# A Tryptophan, a Strand and Two Helices: Redesigning a Minibinder for a HicB Antitoxin

Let's begin with a tryptophan. It sits on a helix of our target, broad and greasy, with acidic residues not far away on the same helix. Beside that helix runs a strand whose backbone can still form hydrogen bonds. A good partner has to satisfy both.

The target is a HicB family antitoxin from Alphaproteobacteria, possibly one domain of the full protein. HicB proteins are best known for neutralizing the HicA toxin.

Target sequence: MNSTYHINLFWSDEEQAWVADIPDLEPCTTFGSTRAEALSKAEELIDLWLESARANGDPIPEPRYRPAIYAFRAA

Our starting minibinder has 75 residues: SRYLRRVETYAHQAELFAKSGHPELFKHLFKFFREAFEEAIEKEPSEIREEAREIREALKRLARETFPDAEELLQ

Modelled complex:
């Protein structure tokens, strides 16, 4: 099943690093020296989260963040 | 210190996954933690390096108290 979780990817001057943050998965924040590095780490965590949830029978968080952003922008 | 903040961010995520019983997520976060830790040891002054070591030892202790196969998770 393909994941549709929103990923915030941004440069943090305070961290001097690219930050990837996934609001629907708490906690899920990674850092990289490039956009690609931060994003790759975040995608690894998403895959592991879903794999772990399936193996343990845990509920999978609903991706709510992206629909809320688009609803706001449509207003 | 930015290097210490990254160490703290990964450590917090690893701690939450350990406490919630997710060993594979813990293992993956500990790998990211170790990358940030080594950078902090290399680039920070001695008092910051000591803080990073205290965080590492606290994480290791938590893993050993939580998981029967902790040494595999800590590599």
């Amino acid at each position: 099943m393909n994941s549709t979780y929103h990923i915030n990817l941004f440069w943090s001057d305070e961290e001097q690093a690219w930050v990837a943050d996934i609001p629907d998965l708490e906690p899920c924040t990674t850092f990289g020296s490039t956009r690609a590095e931060a994003l790759s780490k975040a995608e690894e965590l998403i895959d592991l989260w879903l794999e772990s949830a399936r193996a343990n029978g845990d509920p999978i968080p609903e991706p709510r963040y992206r629909p809320a952003i688009y609803a706001f922008r449509a207003a | 210190s930015r290097y210490l903040r990254r160490v703290e961010t990964y450590a917090h995520q690893a701690e939450l996954f350990a406490k919630s019983g997710h060993p594979e997520l813990f293992k993956h976060l500990f790998k990211f933690f170790r990358e940030a830790f080594e950078e902090a040891i290399e680039k920070e002054p001695s008092e910051i390096r000591e803080e990073a070591r205290e965080i590492r030892e606290a994480l290791k202790r938590l893993a050993r108290e939580t998981f029967p196969d902790a040494e595999e998770l800590l590599q």

Every structure here is predicted, and every verdict on binding is computed from those predicted interfaces; nothing has been measured.

The tryptophan is target Trp49. In the starting model, binder Phe17 and Leu25 rest against it. Binder helix 1 runs along the strand: Arg6, Tyr10 and Gln13 hydrogen-bond to target backbone between Glu15 and Phe31, while Arg2 and Arg5 sit near acidic Glu14 and Glu15. Binder helix 2 lies over the target helix, with His28, Leu29 and Phe32 around Leu45, and Glu35 paired with Lys41.

Each variant is compared with the parent, meaning the best design so far. Try guessing each result before I give it.

## F32I

Position 32 is on binder helix 2. In the parent, Phe32 sits against target Thr30, Lys41 and Leu45, bridging strand and helix. The mutation to isoleucine keeps the side chain greasy but removes the ring.

This variant comes out behind in the prediction, so the parent stays. The model doesn't place Ile32 reliably, so there are no new contacts to read. Perhaps the smaller, non-aromatic side chain covers this mixed surface less well.

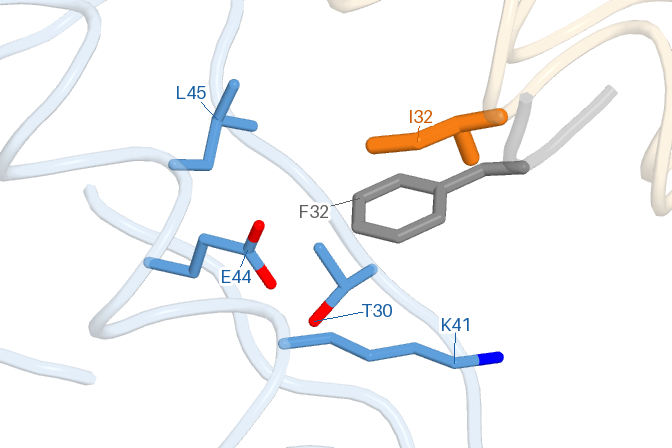
Close-up of F32I, with the old side chain in gray, the new one in orange and target residues Thr30, Lys41, Glu44 and Leu45 in blue. Here and below, any dashes link polar atoms that lie close in one sampled model; the description keeps to bonds found in a majority of the models.

## F32D

Same position, same parent, a very different question. Here the ring that touches Thr30, Lys41 and Leu45 gives way to aspartate, which is small and negatively charged. Lys41 is close by, so a charge pairing is conceivable.

The calculation disfavors the swap, and Phe32 remains. The aspartate has no dependable position in the model, so any pairing with Lys41 is unsupported. A likely reason is that a charged side chain is a poor replacement for a greasy one beside Leu45.

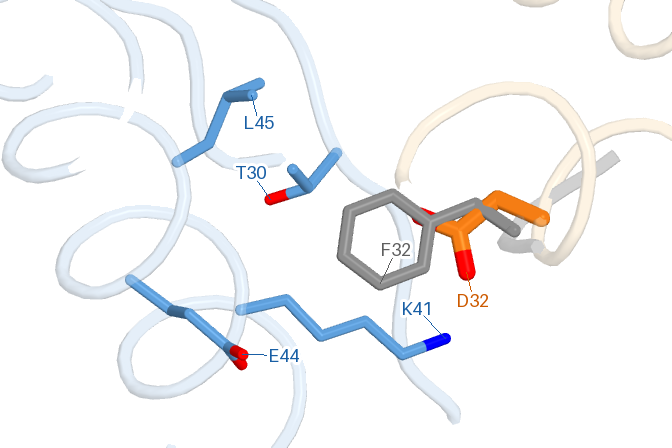
Close-up of F32D, with target residues Thr30, Lys41, Glu44 and Leu45.

## R6H

Now to binder helix 1. Arg6 hydrogen-bonds to the target backbone at Glu15 and Gln16, and its side chain also lies against Phe31. The mutation puts histidine there, which is shorter but still polar and able to hydrogen-bond.

The prediction calls this one level with the parent, which is kept. His6 holds on to the backbone hydrogen bond at Glu15, adds one to the Glu15 side chain, and still touches Phe31. It loses the link to Gln16. The gain and the loss may roughly cancel.

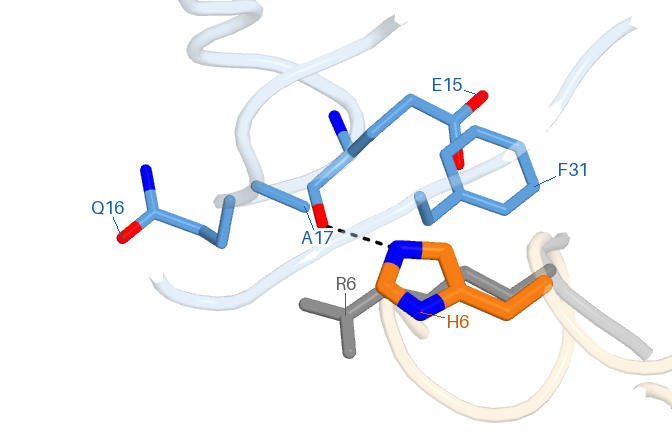
Close-up of R6H, with target residues Glu15, Gln16, Ala17 and Phe31.

## L29F

Leu29, on binder helix 2, rests against target Leu45: one greasy side chain on another. Phenylalanine is greasy too, but bulkier and flat. Does more surface mean more grip?

This mutation is expected to hurt, and the parent carries on unchanged. The new ring can't be positioned with confidence, so the contacts don't tell us why. Its extra bulk may simply be hard to accommodate.

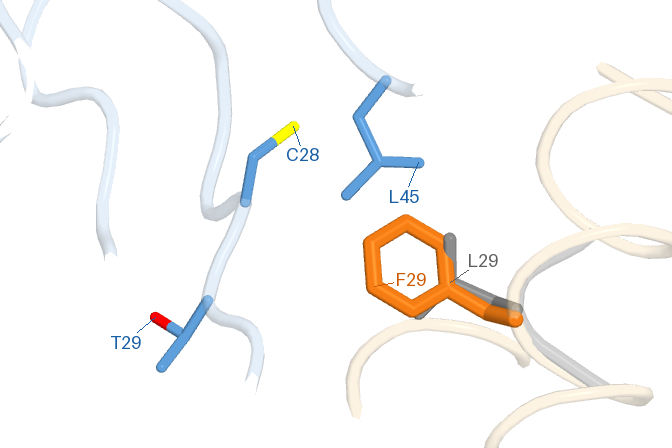
Close-up of L29F, with target residues Cys28, Thr29 and Leu45.

## L25W

Leu25 sits near the start of binder helix 2, against target Leu48 and Trp49. The mutation to tryptophan would set a second large aromatic beside the target's own.

It is computed to be unfavorable, and leucine keeps its place. Again the model gives no trustworthy placement for the new side chain, so no aromatic pairing can be claimed. Size is the plausible culprit, since tryptophan is much larger than leucine.

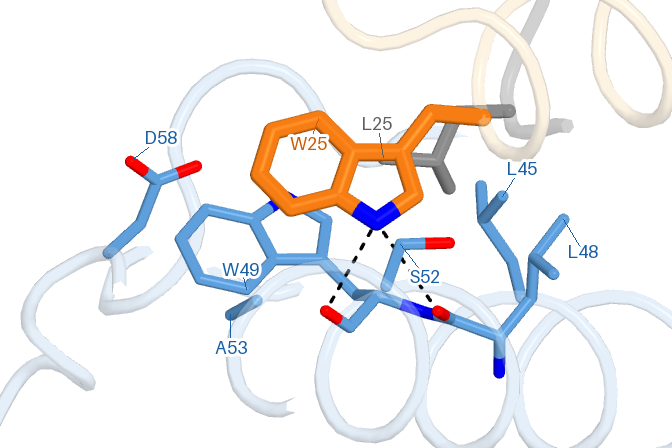
Close-up of L25W, with target residues Leu45, Leu48, Trp49, Ser52, Ala53 and Asp58.

## A40L

Ala40 lies further along binder helix 2 and has no lasting contact with the target. Leucine makes the side chain larger and greasier. What can a residue do if it doesn't reach the other protein?

This variant comes out far ahead in the prediction and becomes the new parent. Yet Leu40 makes no lasting target contact either. Some contacts elsewhere even disappear: His28 no longer lies against Glu44 or Leu45, and Phe32 no longer reaches Leu45. The interface doesn't explain the gain; an effect within the binder itself is possible, but unproven.

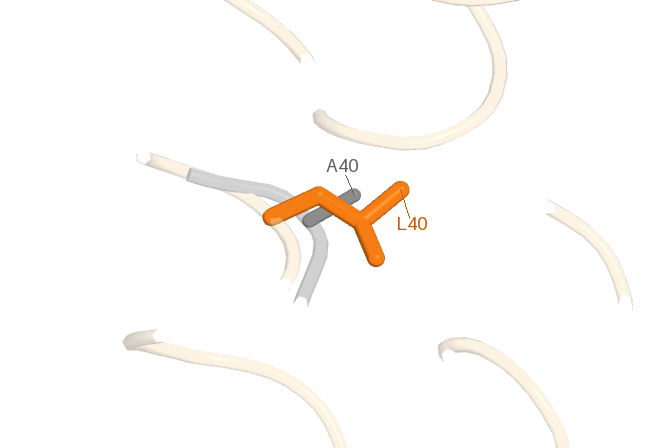
Close-up of A40L, where no target residue is close enough to be drawn.

## L29Q

Back to position 29, now with Leu40 in the parent. Leu29 still sits against target Leu45. Glutamine is similar in length but carries a polar end.

The calculation disfavors it strongly, so Leu29 remains. Gln29 still touches Leu45, and His28 regains its contacts with Glu44 and Leu45. More contacts, then, and a much poorer result. A polar group facing a greasy leucine is a reasonable suspect.

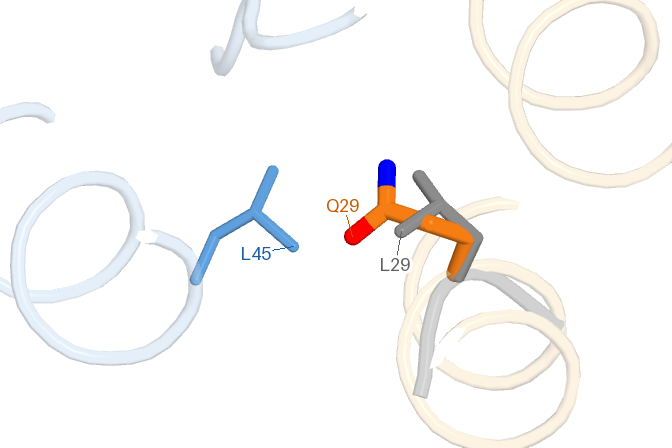
Close-up of L29Q, with target residue Leu45.

## K31R

Lys31 is on binder helix 2, where it only grazes target Glu44. Arginine keeps the positive charge and changes the shape of the group that carries it.

This mutation is expected to hurt, and the parent holds. Arg31 keeps no lasting contact with the target. Elsewhere there are gains: Arg6 forms a salt bridge with Glu15, Thr9 settles against Thr29, and His28 against Glu44. Those ought to look encouraging, so the contacts leave this result unexplained.

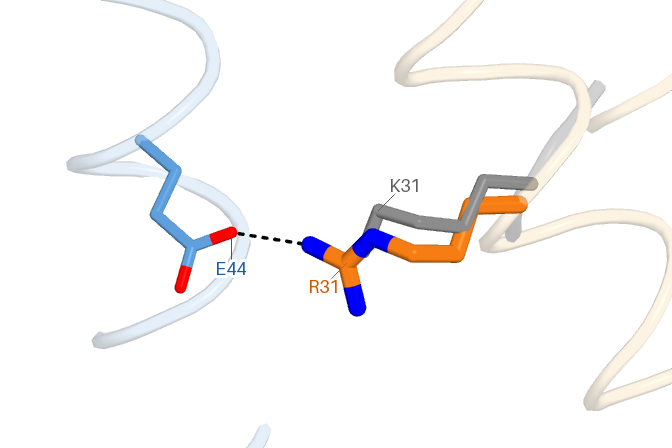
Close-up of K31R, with target residue Glu44.

## F32Y

We return to Phe32, which in this parent touches target Thr30 and Lys41. Tyrosine keeps the ring and adds one hydroxyl, about as gentle a mutation as position 32 could be offered.

It comes out far behind in the prediction, and phenylalanine stays. Tyr32 touches Thr30, Lys41 and Leu45, and hydrogen-bonds to both the backbone of Lys41 and Glu44. Arg5 and His28 pick up contacts as well. One possible reason is that the hydroxyl costs more to strip of water than its new hydrogen bonds repay.

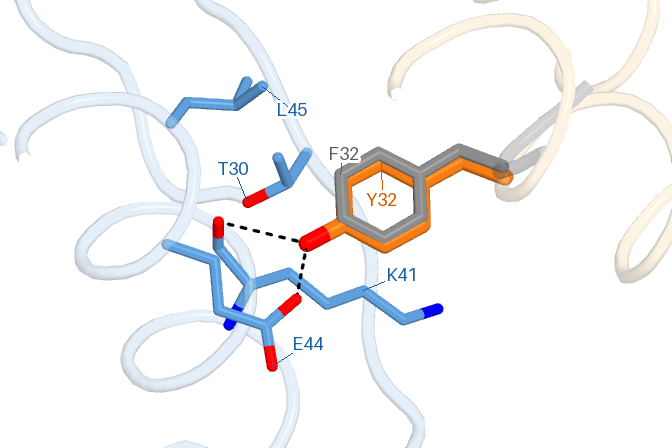
Close-up of F32Y, with target residues Thr30, Lys41, Glu44 and Leu45.

## R2G

Arg2 is near the beginning of binder helix 1, lying against target Glu15 and Gln16. Glycine removes the whole side chain, positive charge included, right beside an acidic patch. Glycine also tends to loosen helices.

The calculation favors this variant by a wide margin, and it becomes the new parent, carrying both Gly2 and Leu40. Gly2 does no more than brush Glu14 and Glu15. Nothing in the contacts accounts for the improvement. All we can infer is that Arg2's contacts were not essential to the prediction.

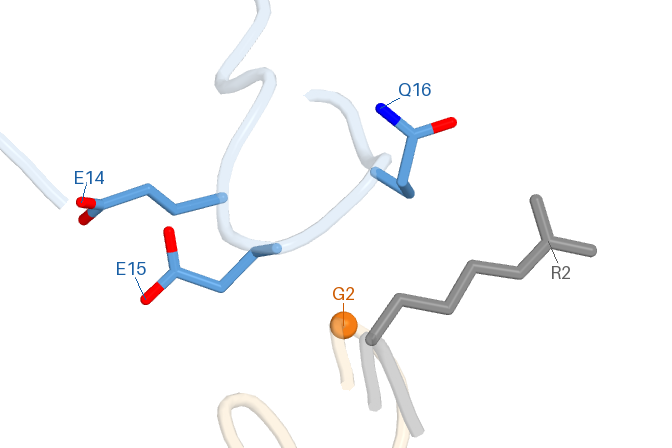
Close-up of R2G, with target residues Glu14, Glu15 and Gln16.

## H28L

His28, on binder helix 2, hydrogen-bonds to target Glu44 and sits against Leu48. Leucine gives up the hydrogen bond for a purely greasy side chain.

There is no real change in the prediction, so the parent is retained. Leu28 covers Glu44, Leu45 and Leu48. Nearby, Glu24 now touches Leu48, and Lys31 forms a salt bridge with Glu44. Wider greasy contact probably makes up for the lost hydrogen bond.

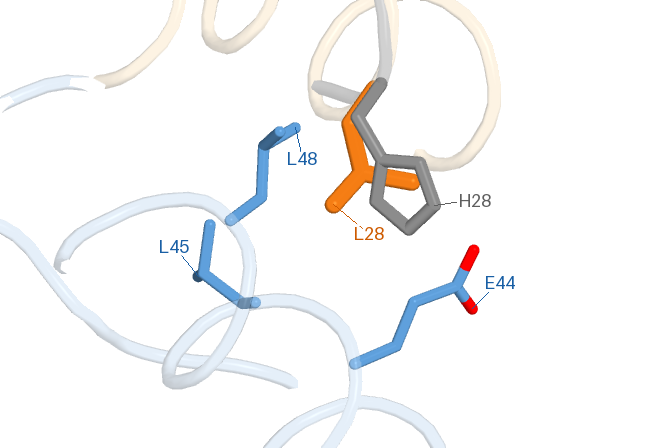
Close-up of H28L, with target residues Glu44, Leu45 and Leu48.

## L29Q, Again

The same mutation as before, on a parent that now has Gly2. Leu29 touches target Leu45, just as it did. Does the change elsewhere alter the answer?

Glutamine is again computed to be unfavorable, plainly though less drastically this time, and the parent stands. Gln29 keeps its contact with Leu45. Around it, Gln13 trades its hydrogen bond to the Cys28 backbone for one to Thr29, Arg6 leaves Ala17, Phe32 leaves Thr30, and His28 gains Leu45. As before, the polar end is probably a poor match for leucine.

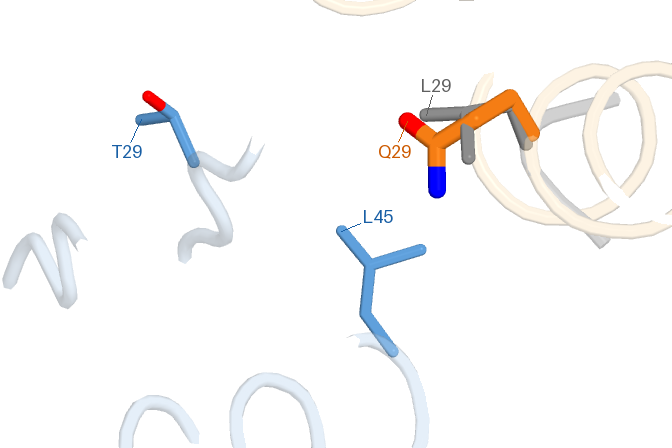
Close-up of L29Q in the later parent, with target residues Thr29 and Leu45.

## F17V

Phe17, near the end of binder helix 1, touches target Pro27 and our opening residue, Trp49. Valine is still greasy but far smaller.

The prediction puts this variant about level with the parent, which we keep. Val17 retains Pro27 but lets go of Trp49. Meanwhile the backbone of Ser20 hydrogen-bonds to Asn56, His22 hydrogen-bonds to the backbone of Ser52, and Leu25 reaches Leu45. These gains may offset the lost aromatic contact.

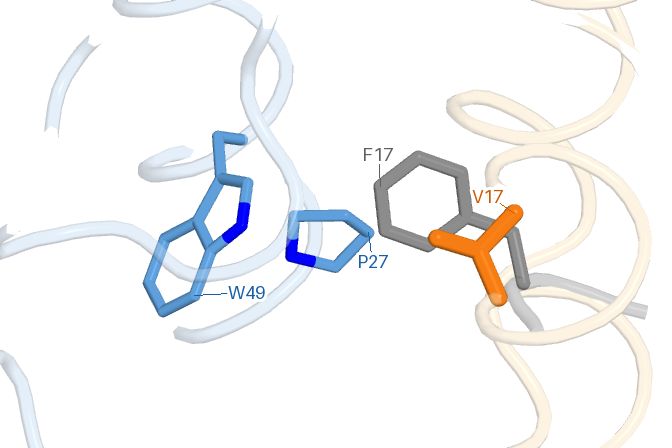
Close-up of F17V, with target residues Pro27 and Trp49.

## R6S

Arg6 again. In this parent it hydrogen-bonds to the backbone of target Glu15 and Gln16 and lies against Glu15, Ala17 and Phe31. Histidine has been tried here; serine is polar too, but much shorter.

This one is expected to hurt badly, and arginine remains. Ser6 merely skims Glu15 and Phe31, and both backbone hydrogen bonds are gone. The likely reason is reach: histidine could still make contacts here that serine is too short to make.

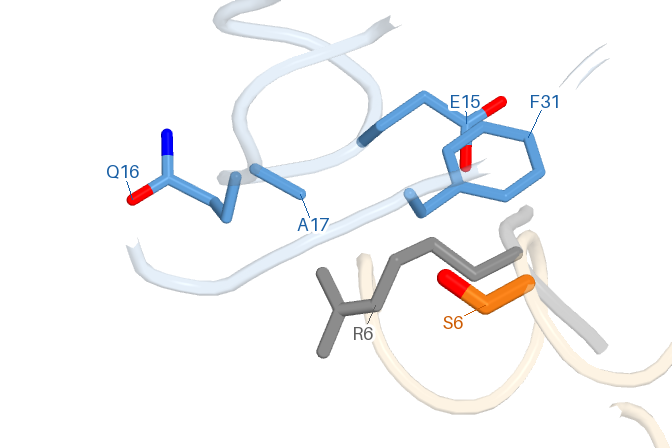
Close-up of R6S, with target residues Glu15, Gln16, Ala17 and Phe31.

## H28Y

At position 28, histidine hydrogen-bonds to target Glu44 and touches Leu48. Tyrosine can also hydrogen-bond, and it brings a larger ring.

It comes out behind in the prediction, so histidine stays. Tyr28 keeps both the hydrogen bond and the Leu48 contact, and adds contact with Glu44. On paper nothing is lost, so the contacts don't explain the drop. Tyrosine's greater size may be the problem, since the smaller leucine was tolerated.

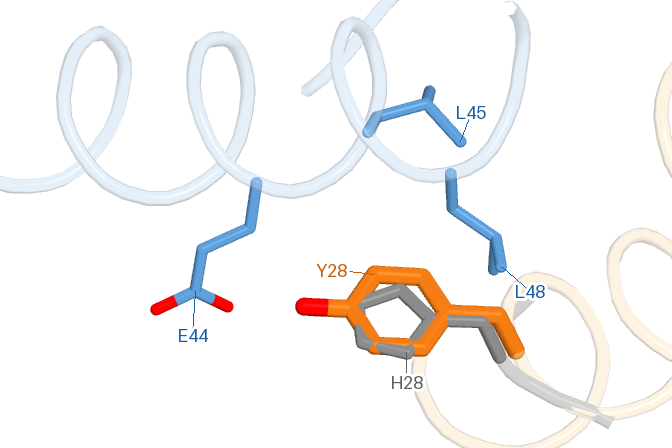
Close-up of H28Y, with target residues Glu44, Leu45 and Leu48.

## Y10P

Tyr10 sits mid-helix on binder helix 1. It lies against target Thr30 and Phe31 and hydrogen-bonds to the backbone of Phe31. Proline removes the ring and the hydroxyl, and it is a residue that usually disrupts helices.

The calculation disfavors this variant heavily; Tyr10 is kept. Pro10 only just meets Phe31. Arg6 loses its hydrogen bond to the Gln16 backbone, and Gln13 its contact with Thr29. Losing tyrosine's contacts probably matters, and helix disruption may add to it; this variant can't separate the two.

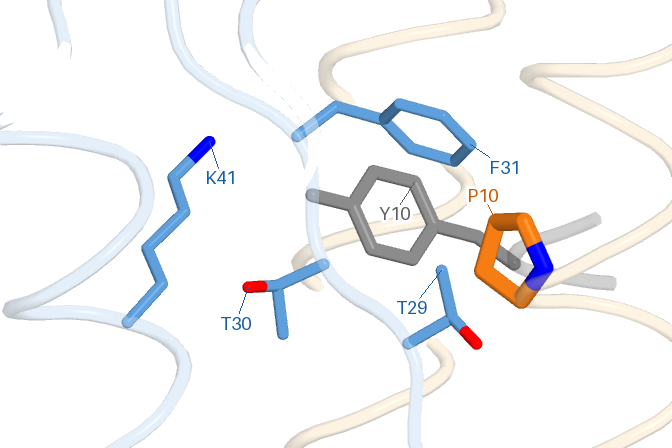
Close-up of Y10P, with target residues Thr29, Thr30, Phe31 and Lys41.

## E24Q

Glu24, at the start of binder helix 2, lightly brushes target Leu48 and Ser52. Glutamine has nearly the same shape without the negative charge.

The two are computed to be equally favorable, near enough, and the parent is unchanged. Gln24 makes the same faint contacts. The charge seems to matter little here, which fits a residue at the rim.

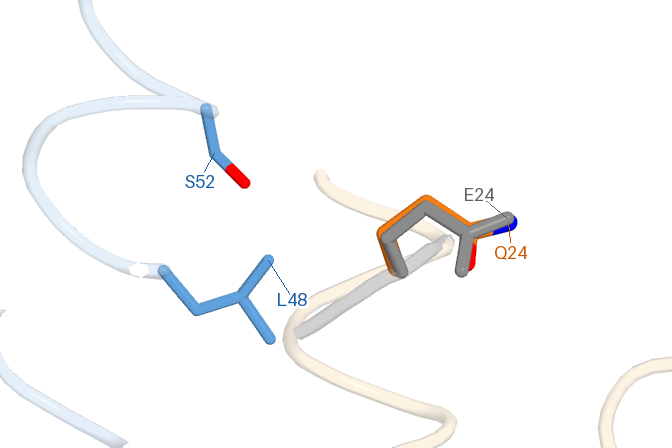
Close-up of E24Q, with target residues Leu48 and Ser52.

## Q13Y

Gln13, on binder helix 1, touches target Pro27 and Thr29 and hydrogen-bonds to the backbone of Cys28 and Thr29. Tyrosine offers a large ring and a hydroxyl in its place.

It comes out far behind in the prediction, and glutamine remains. Tyr13 still touches Pro27 and Thr29, and hydrogen-bonds to Thr29, but no longer to the backbone there. Arg6 also loses its hydrogen bond to the Gln16 backbone. Losing those backbone links is the likeliest cost.

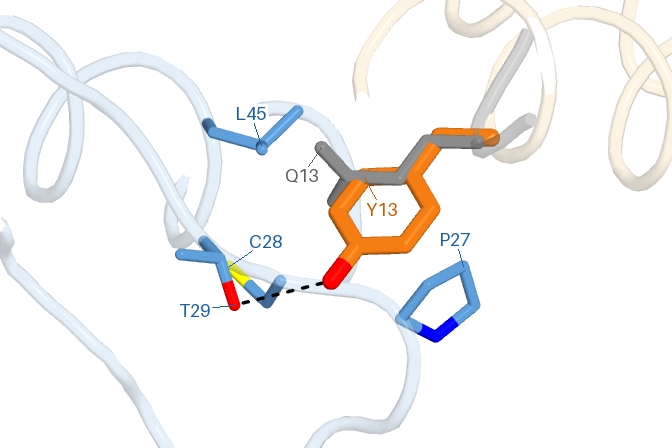
Close-up of Q13Y, with target residues Pro27, Cys28, Thr29 and Leu45.

## The Final Design

The best design overall is therefore the parent carrying A40L and R2G, each tested as a single mutation and each predicted to bring a large gain: SGYLRRVETYAHQAELFAKSGHPELFKHLFKFFREAFEELIEKEPSEIREEAREIREALKRLARETFPDAEELLQ

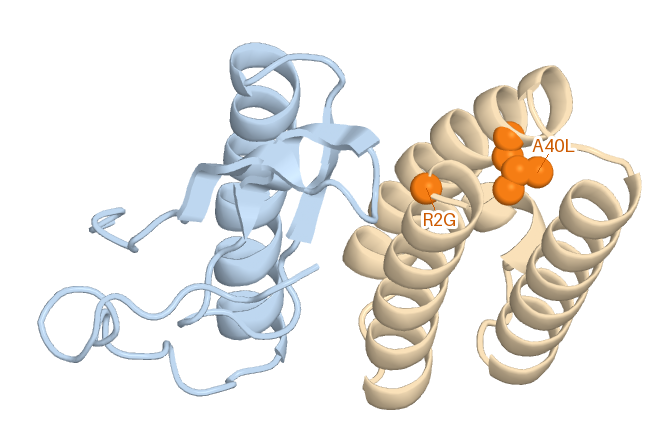
The whole final complex, with the target in pale blue, the binder in pale orange and the side chains that differ from the start as orange spheres.

## What This Target Wants from a Binder

Start with the strand. The predictions favor long, polar side chains on binder helix 1 that hydrogen-bond to the target's backbone. At position 6, arginine and histidine are about equal, while serine is much worse. At position 13, glutamine is strongly preferred to tyrosine. Position 10 favors tyrosine, which combines a ring with a hydrogen bond, though only proline was tried against it.

Over the target helix, the predictions favor greasy side chains of the right size. Leucine is preferred at 25 and 29: tryptophan is worse at the first, phenylalanine and glutamine at the second. Position 32 wants phenylalanine specifically; isoleucine, aspartate and even tyrosine all fall behind. Position 28 accepts histidine or leucine, but not tyrosine as readily.

Some positions are forgiving. Valine does about as well as phenylalanine at 17, despite losing Trp49, and glutamine matches glutamate at 24. At 31, lysine is preferred to arginine, for reasons the contacts don't show.

Charge pairing also appears in the final model, with Arg5 near Glu14 and Glu35 near Lys41, but neither was tested by mutation.

What should you avoid? Polar groups against Leu45, oversized rings on helix 2, short side chains at position 6, and proline within helix 1. And be wary of counting contacts: Tyr32 gains several and is still predicted to be much worse.

Finally, look beyond the interface. The two largest predicted gains come from leucine at 40, which doesn't touch the target, and glycine at 2, which gives contacts up. Why they help remains open, and whether any of these designs truly binds is a question for the bench.